An arginine on one of the target's helices stood where two loops of the binder met, touched by both CDR2 and CDR3. The target was a plasmid stabilization protein from Alphaproteobacteria, and the binder was a nanobody of 124 residues. All structures and binding effects described here came from computation rather than experiment.

Target sequence: MTTPLPVIITPNAADDLTASWTYLRDRNPRAADEWLAGIRDTILDLGTMPEAHPIAPESREFDLAVRRALYGKATRWRIYFAVIDGAVRVLHVRHGRRSDWQP

Starting nanobody: EVQLVESGGGVVQPGGSLRLSCAASGFTFSDYGMYWYRQAAGIERELIASISPKGLPYYVDSVKGRFTISRDNSENTMYLQMNSLRAEDTGLYYCAASSNEWTLSNTDEYLDYWGQGTLVTVSS

A model of the two together, with the target as the first chain:
């Protein structure tokens, strides 16, 4: 693996990022900008060895292997993506729910 | 017919400022990710900033804090405010667009439309 795959953000994922950034910015603009920079770096890194990321449990709702990466500490942002036609396509960005840790 | 027309280039001294515009027509502007690329002499053009359809910015490290990308979807126009210009900012500045998606990668194969470029020269 010598070259990372291109990383493409779908309209749904871009809307997710915009909504989350806007919410955070209204509360703390500096923290929101730091969040945006950090999550974008995490998204870009998905182009490197994207198949090292686990298949998301939610993948059963889709006709493709949807993988999940995590960002952040206590609040656990989830980045859902798939490798399609030689590119990483980010499908959704979601805030972690407390129920996700229950057996 | 799709058109992307850059303007605002010129000659400026180091430390100066310029504002570039990219006027778009022929497509639904608000559905497109928009991009500024820069090409210095002897080098392949490289992404310097991009902005999502709804206004999330991205910058490469070399321009962070000095350049600001923005868009006005009601005017079908993207802007690049360039401050604290340096000699290495000299080059031909292109705008580009991608339909319905926003790539963060420095790869031009996913960009649908390109302008002809506007020249920025930073010299003493």
């Amino acid at each position: 693996m010598t070259t990372p795959l291109p990383v493409i953000i779908t309209p749904n994922a871009a809307d997710d990022l915009t909504a989350s950034w806007t919410y955070l910015r209204d509360r703390n603009p500096r923290a929101a900008d730091e969040w945006l920079a950090g999550i974008r770096d995490t998204i870009l890194d998905l182009g490197t060895m994207p198949e090292a990321h686990p298949i998301a449990p939610e993948s059963r709702e889709f006709d493709l292997a949807v993988r999940r990466a995590l960002y952040g500490k206590a609040t656990r942002w989830r980045i859902y993506f798939a490798v399609i036609d030689g590119a990483v396509r980010v499908l959704h960005v979601r805030h972690g729910r407390r129920s996700d840790w229950q057996p | 017919e799709v058109q992307l027309v850059e303007s605002g280039g010129g000659v400026v001294q180091p430390g100066g400022s310029l504002r570039l515009s990219c006027a778009a027509s022929g497509f639904t502007f608000s559905d497109y990710g928009m991009y500024w690329y820069r090409q210095a002499a002897g080098i392949e053009r490289e992404l310097i900033a991009s902005i999502s359809p709804k206004g999330l910015p991205y910058y490469v490290d070399s321009v962070k804090g000095r350049f600001t990308i923005s868009r006005d979807n009601s005017e079908n126009t993207m802007y690049l405010q360039m401050n604290s210009l340096r000699a290495e900012d000299t080059g031909l500045y292109y705008c580009a667009a991608s339909s319905n998606e926003w790539t963060l990668s420095n790869t031009d194969e996913y960009l649908d439309y390109w302008g002809q470029g506007t020249l920025v020269t930073v010299s003493s």

With each chain numbered sequentially, not by an antibody scheme, that arginine was Arg40. The binder's CDR2 lay against the target's helices, while CDR3 ran along the target strand from Val7 to Ile9. Each candidate was made by mutating the running best, initially the starting nanobody.

The first candidate changed Asn100 to Phe, at a CDR3 position that only grazed target Thr10 and Pro11. The prediction was a less potent binder than the running best. The ring merely brushed Pro11, so it may have added hydrophobic surface with nowhere to bury it.

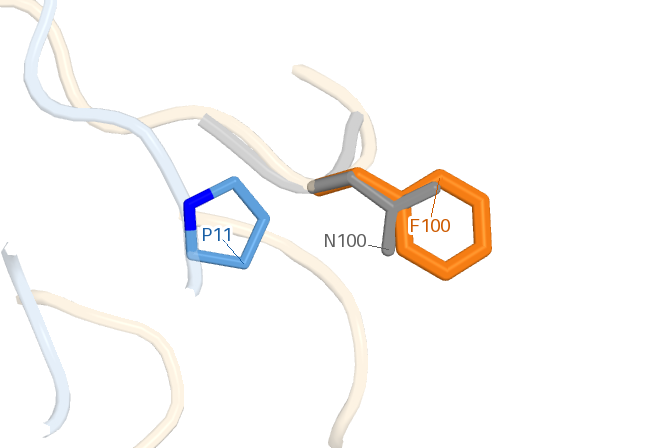
Asn100 to Phe beside target Pro11, with the old side chain gray, the new one orange and the target blue. Dashes in these pictures mark polar contacts in a single prediction; the discussion ignores those that don't recur across predictions.

Leu104 to Glu came with Ser105 to Arg. The leucine had nestled among target Ile9, Arg40, Ile43 and Leu44, the serine lay on target Pro6, and both hydrogen-bonded to the backbone of target Val7. Carrying the pair, the binder was severely impaired in predicted binding. No reliable pose emerged. Burying a carboxylate among hydrocarbon groups is costly, though either mutation could have been responsible.

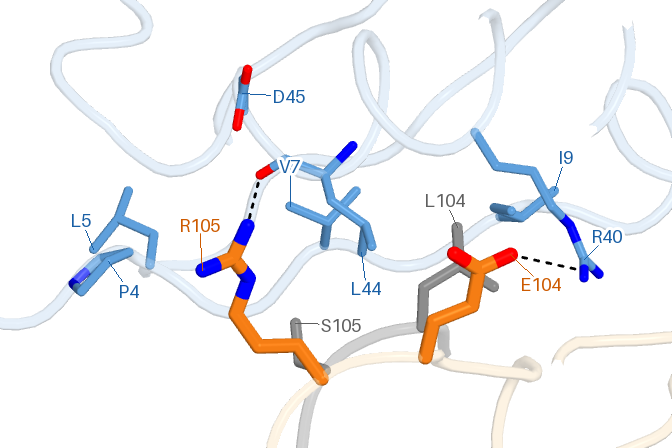
Leu104 to Glu and Ser105 to Arg, with target Val7, Ile9, Arg40 and Leu44.

Ser105 to Phe altered only the serine beside target Pro6 and Val7. The modelled change in binding was a large decrease. The binder could not be placed with confidence, but a plausible reading was that the strand edge had no room for a ring.

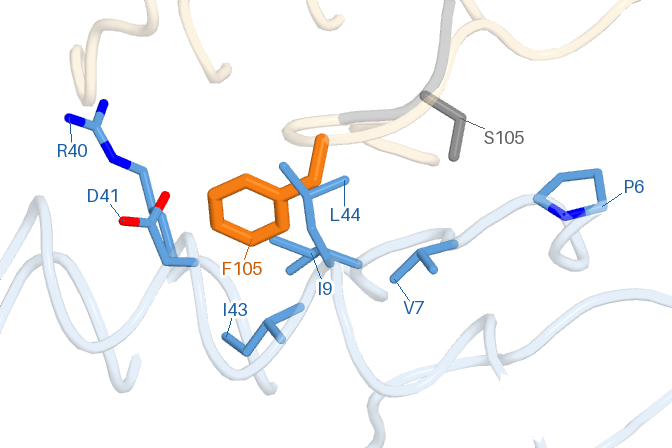
Ser105 to Phe, laid onto the earlier pose beside target Pro6, Val7 and Leu44.

Leu56 to Gln and Leu104 to Thr replaced both the CDR2 leucine resting on target Leu17, Thr18, Trp21 and Leu36 and the CDR3 leucine beside target Ile43. Computed binding was far weaker, and the pose uncertain. Polar side chains probably suited these oily patches poorly, although their separate effects were unknown.

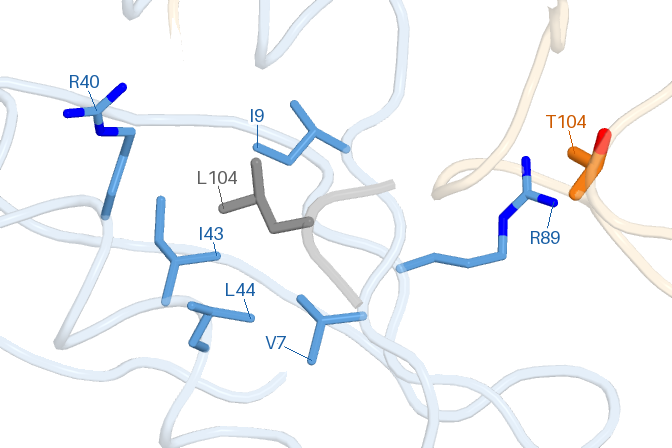
Leu104 to Thr, overlaid on the earlier pose among target Ile9, Arg40, Ile43 and Leu44.

Leu104 to Tyr was paired with Tyr110 to Val, which removed a ring from target Pro6 and Ile8. Put simply, the binder was expected to stick less tightly. Without a dependable pose, crowding at position 104 and lost coverage at 110 both remained possible causes.

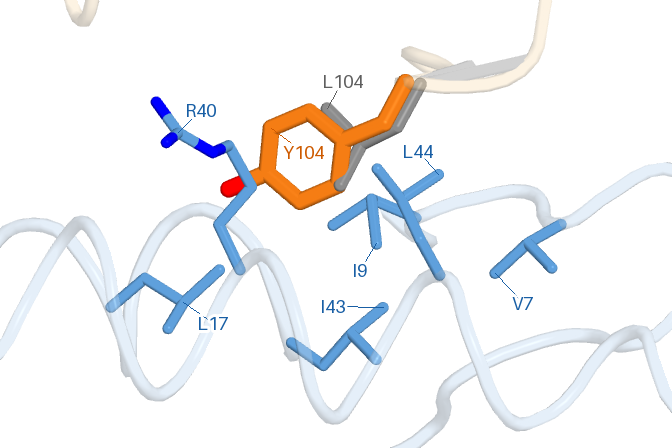
Leu104 to Tyr among target Ile9, Arg40, Ile43 and Leu44.

Leu56 to Val shortened the side chain lying against target Leu17, Trp21 and Leu36. The model suggested lower potency than the running best and gave no settled pose. Since valine is also hydrophobic, reach and shape appeared to matter here.

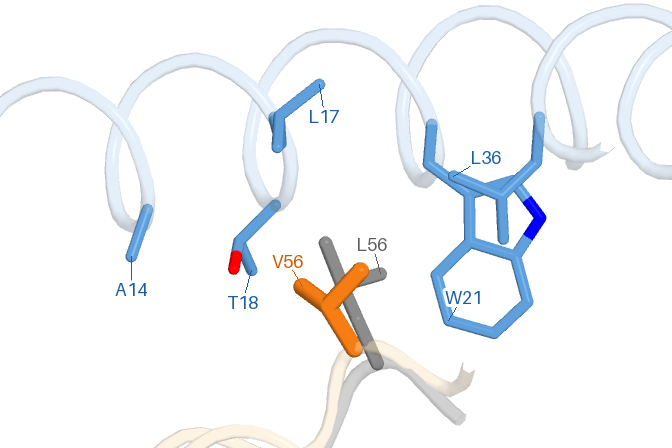
Leu56 to Val facing target Leu17, Thr18, Trp21 and Leu36.

Tyr58 to Leu and Ser105 to Gly changed residues lying on target Arg40 and Pro6, respectively. With both, the binder was essentially unchanged in predicted binding, and neither was kept. Leu58 touched target Leu36 and Arg40, and binder Pro57 met target Trp21, while Gly105 gave up the serine's contacts. Gains in CDR2 may have offset losses in CDR3.

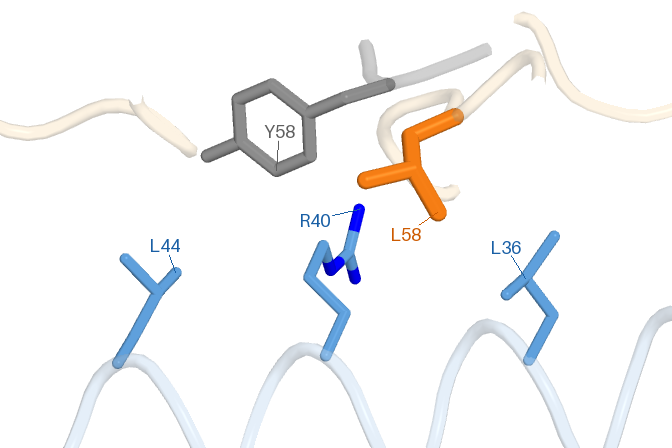
Tyr58 to Leu near target Leu36, Arg40 and Leu44.

Asp108 to Thr removed a charge from a CDR3 position with no lasting target contact. The predicted effect on binding was an increase, and this candidate became the running best. The threonine made no steady contact either, and binder Thr103 lost its hydrogen bond to target Val7, so the contacts did not explain the gain.

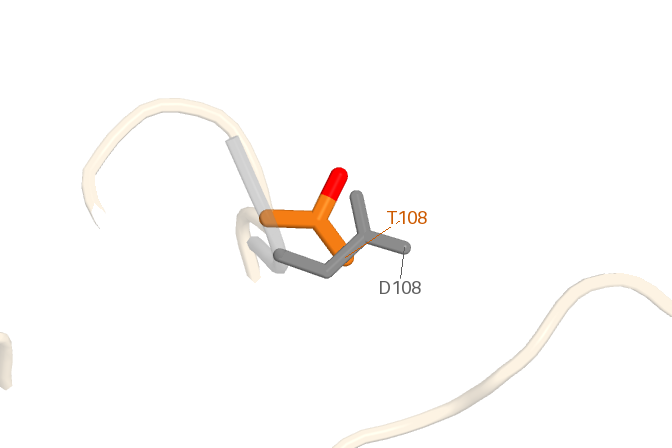
Asp108 to Thr, with no target residue near enough to be drawn.

Trp102 to Ile replaced a residue that both leaned on target Ile9 and paired with its backbone. Computed binding was about the same, and the mutation was set aside. Isoleucine lost the packing but preserved the backbone hydrogen bond, suggesting that the large indole was dispensable.

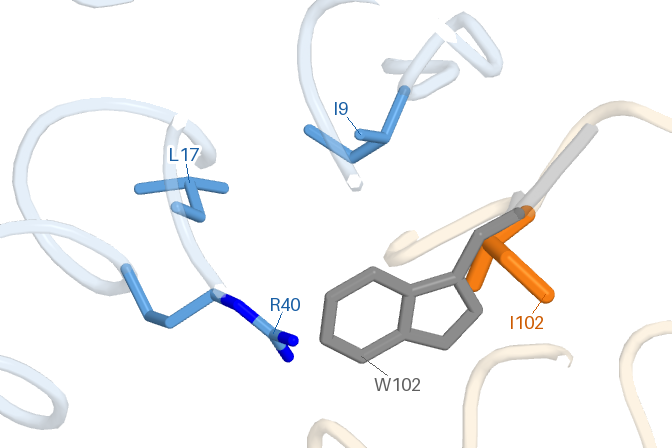
Trp102 to Ile near target Ile9, Leu17 and Arg40.

Glu101 to Lys accompanied Trp102 to Leu. Next to the tryptophan on target Ile9, the glutamate had covered target Ile8 and formed a salt bridge with target Arg89. This binder was predicted to hold far less tightly, and its pose was unresolved. A lysine facing arginine offered a likely cause, though the charge reversal was never tested alone.

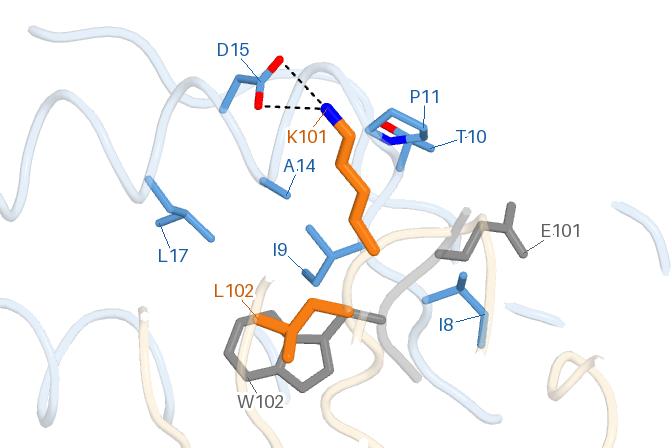
Glu101 to Lys and Trp102 to Leu along target Ile8, Ile9 and Thr10.

Leu56 to Lys and Thr107 to Ile altered residues touching the target's Trp21 patch and Pro6, respectively. Together they rendered the modelled binder much less potent. No trustworthy pose was found. A charge on the hydrophobic patch was the natural suspect, but the isoleucine could have contributed.

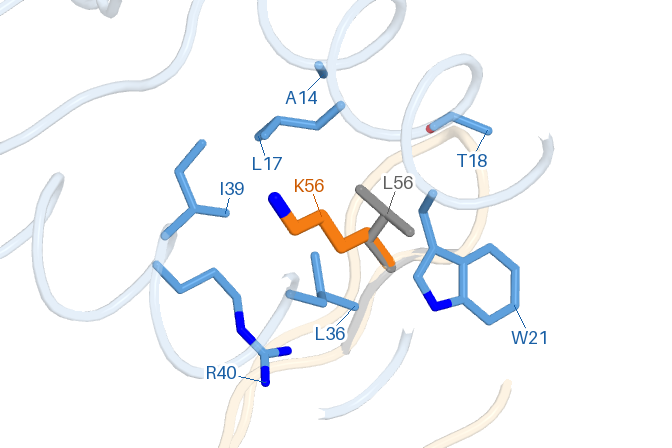
Leu56 to Lys, placed on the earlier pose by target Leu17, Trp21 and Leu36.

Tyr58 to Phe took the hydroxyl from a ring that, in this running best, rested on target Leu44. So modified, the binder was about level in predicted binding, and the running best stood. The phenyl ring lay against target Arg40, and the hydroxyl seemed to have contributed little.

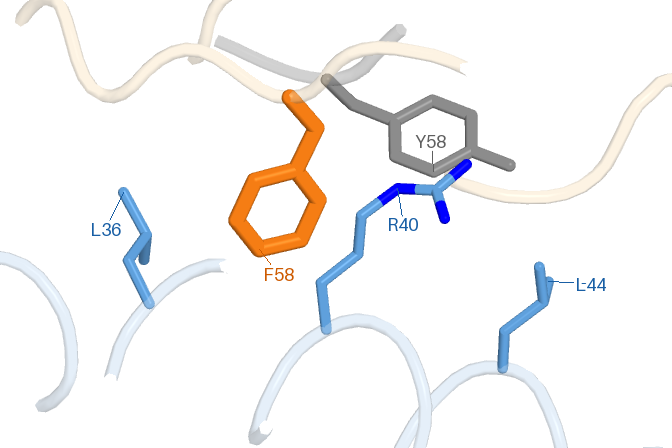
Tyr58 to Phe with target Leu36, Arg40 and Leu44.

Trp102 to Ile returned alongside Thr103 to Val. The tryptophan lay on target Ile9, while the threonine skimmed target Val7 and Ile8. The calculation registered an increase in binding, and both were carried forward. Ile102 kept its backbone bond, Val103 only brushed Val7, and binder Pro57, Tyr58 and Glu101 gained packing on target Trp21, Arg40 and Arg89, respectively. Because Ile102 alone had been neutral, the valine appeared decisive, by itself or with its neighbour, perhaps by favoring an extended backbone.

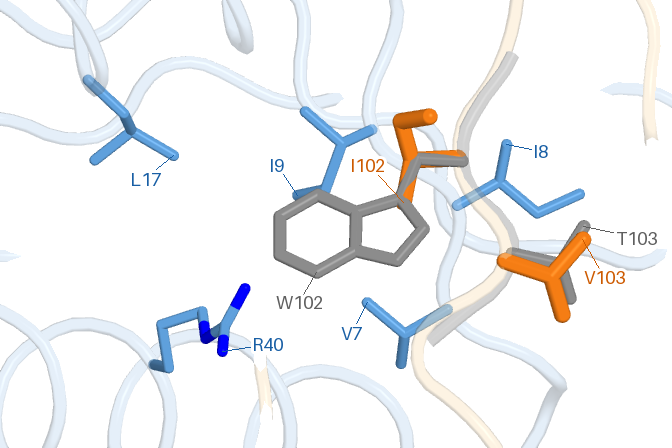
Trp102 to Ile and Thr103 to Val along target Val7, Ile8 and Ile9.

Tyr58 to Phe was then repeated, with the tyrosine now against target Arg40. Computed binding was tighter, making this the running best. Phe58 reached target Ile9 as well as Arg40, and binder Leu104 gained contact with target Val7. The smaller residue at 102 may have opened the way to Ile9, which would explain why the same mutation had earlier made no difference.

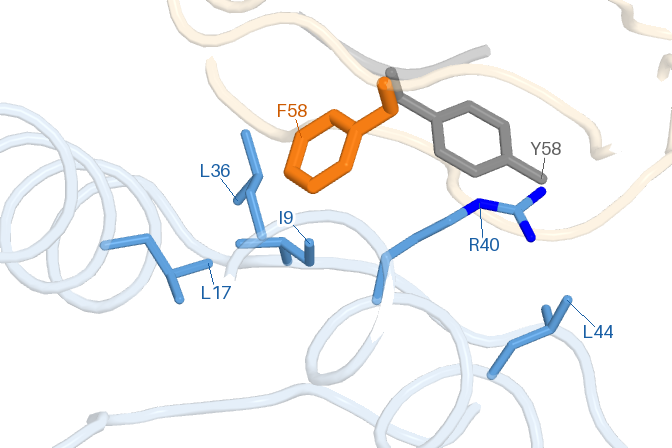
Tyr58 to Phe among target Ile9, Leu17, Leu36 and Arg40.

Leu56 to Trp enlarged the residue on target Leu17, Trp21 and Leu36. The binder was expected to stick far less tightly. The indole touched more of the target and hydrogen-bonded to its Thr18, but binder Lys54 lost its salt bridge to target Asp15, and Phe58 left target Ile9. The added bulk apparently came at its neighbours' expense.

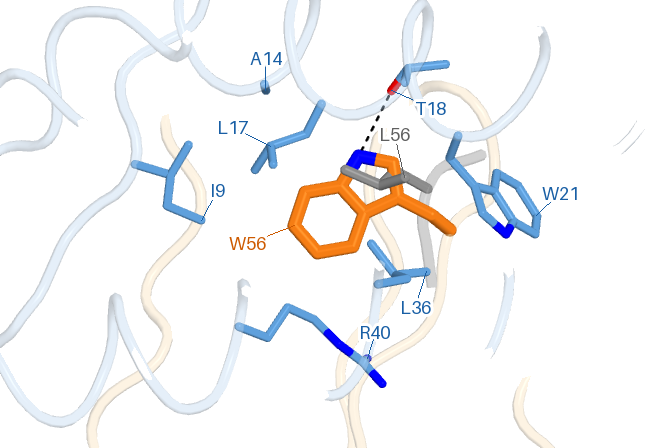
Leu56 to Trp against target Leu17, Thr18, Trp21 and Leu36.

Ser52 to Ile and Ser105 to Thr changed one serine just within reach of target Thr18 and another held against target Pro6 and Val7. Predicted potency fell below that of the running best. Ile52 met target Ala14, but binder Pro57 lost its packing on the helices. Thr105 kept a hydrogen bond to Val7 yet lost the backbone-to-backbone pairing. Either branched side chain might have nudged its loop out of position.

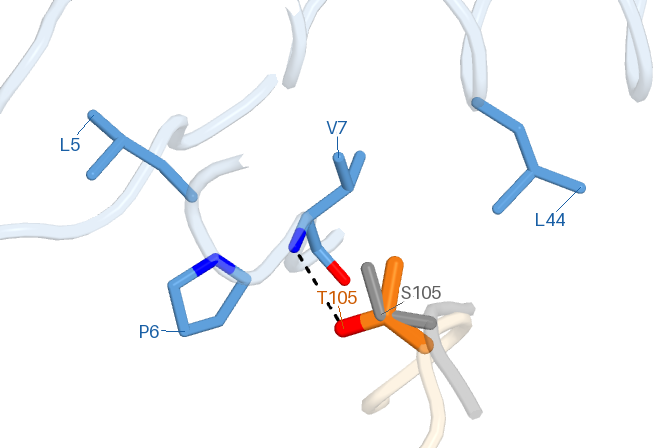
Ser105 to Thr beside target Leu5, Pro6, Val7 and Leu44.

Val103 to Phe put a ring where valine had lightly touched target Val7. Carrying it, the binder was impaired in modelled binding. Phe103 settled on target Ile8, but binder Leu104 lost packing on target Val7 and Leu44, and Ser105 lost its backbone pairing. The ring probably pried the adjoining segment away.

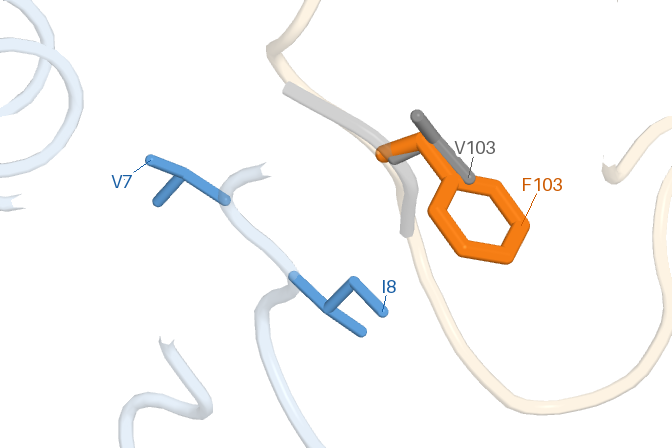
Val103 to Phe next to target Val7 and Ile8.

Ile102 to Phe and Ser105 to Tyr changed residues paired with the backbones of target Ile9 and Val7, respectively. The predicted change in binding was a steep decrease. Phe102 kept its bond and lay against Ile9, whereas Tyr105 touched target Pro6 and Leu44 but no longer hydrogen-bonded to Val7. The earlier result with Phe105 made the tyrosine the likelier cause.

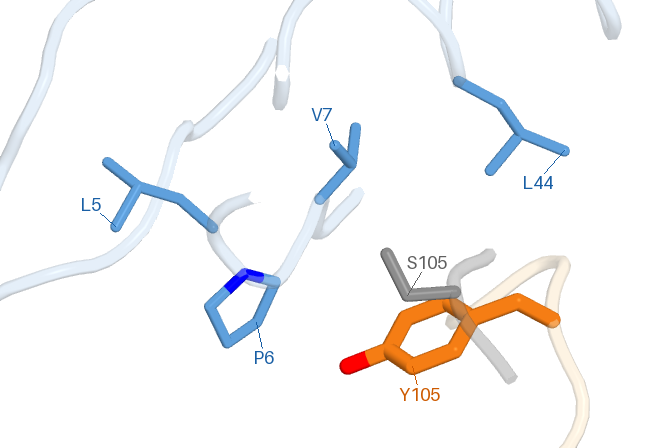
Ser105 to Tyr beside target Pro6, Val7 and Leu44.

Tyr110 to Arg exchanged the ring on target Pro6 and Ile8 for a long cationic chain. Computed binding was practically unaltered, and the tyrosine stayed. Arginine preserved that packing and hydrogen-bonded to the backbone of target Asp85, but repulsion from nearby target Arg89 may have cancelled the benefit.

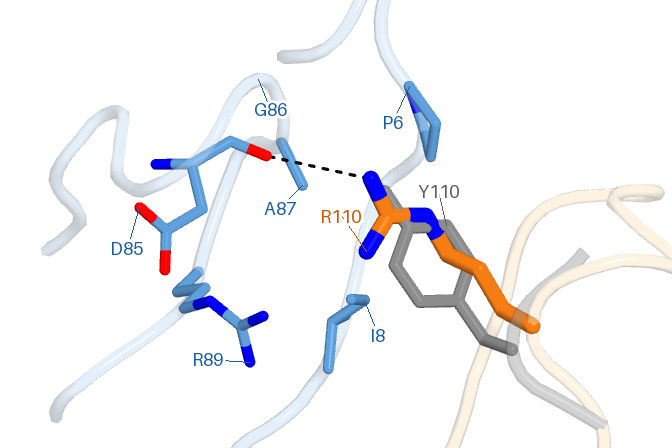
Tyr110 to Arg among target Pro6, Ile8, Asp85 and Arg89.

The best design overall carried Tyr58 to Phe, Trp102 to Ile, Thr103 to Val and Asp108 to Thr. It was predicted to bind far better than the starting nanobody, with a confidently modelled interface.

Final nanobody: EVQLVESGGGVVQPGGSLRLSCAASGFTFSDYGMYWYRQAAGIERELIASISPKGLPFYVDSVKGRFTISRDNSENTMYLQMNSLRAEDTGLYYCAASSNEIVLSNTTEYLDYWGQGTLVTVSS

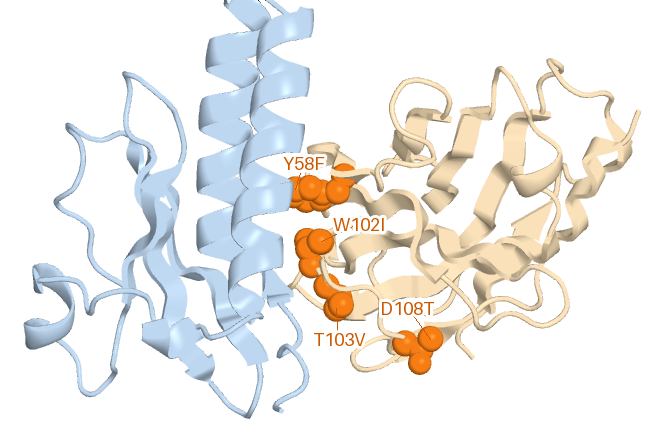
The whole final complex, with the target pale blue, the binder pale orange and the mutated side chains as orange spheres.

Along the target's strand, the predictions favored backbone pairing from binder positions 102, 104 and 105 to target Ile9 and Val7. They preferred leucine at 104 in the hydrophobic hollow, a small residue such as serine at 105, and the compact, branched pair Ile102 and Val103. Glu101 complemented target Arg89, position 110 accepted tyrosine or arginine over target Pro6 and Ile8, and threonine surpassed aspartate at 108 without steady contact.

On the helices, they favored leucine at 56 against target Leu17, Trp21 and Leu36, with Lys54 paired to target Asp15 and, once Ile102 and Val103 were present, Phe58 spanning target Ile9 and Arg40. They disfavored shrinking or enlarging Leu56 and placing rings at 100, 103 or 105. On the less certain evidence of paired mutations, they also argued against polar or charged replacements for either leucine and a positive charge at 101.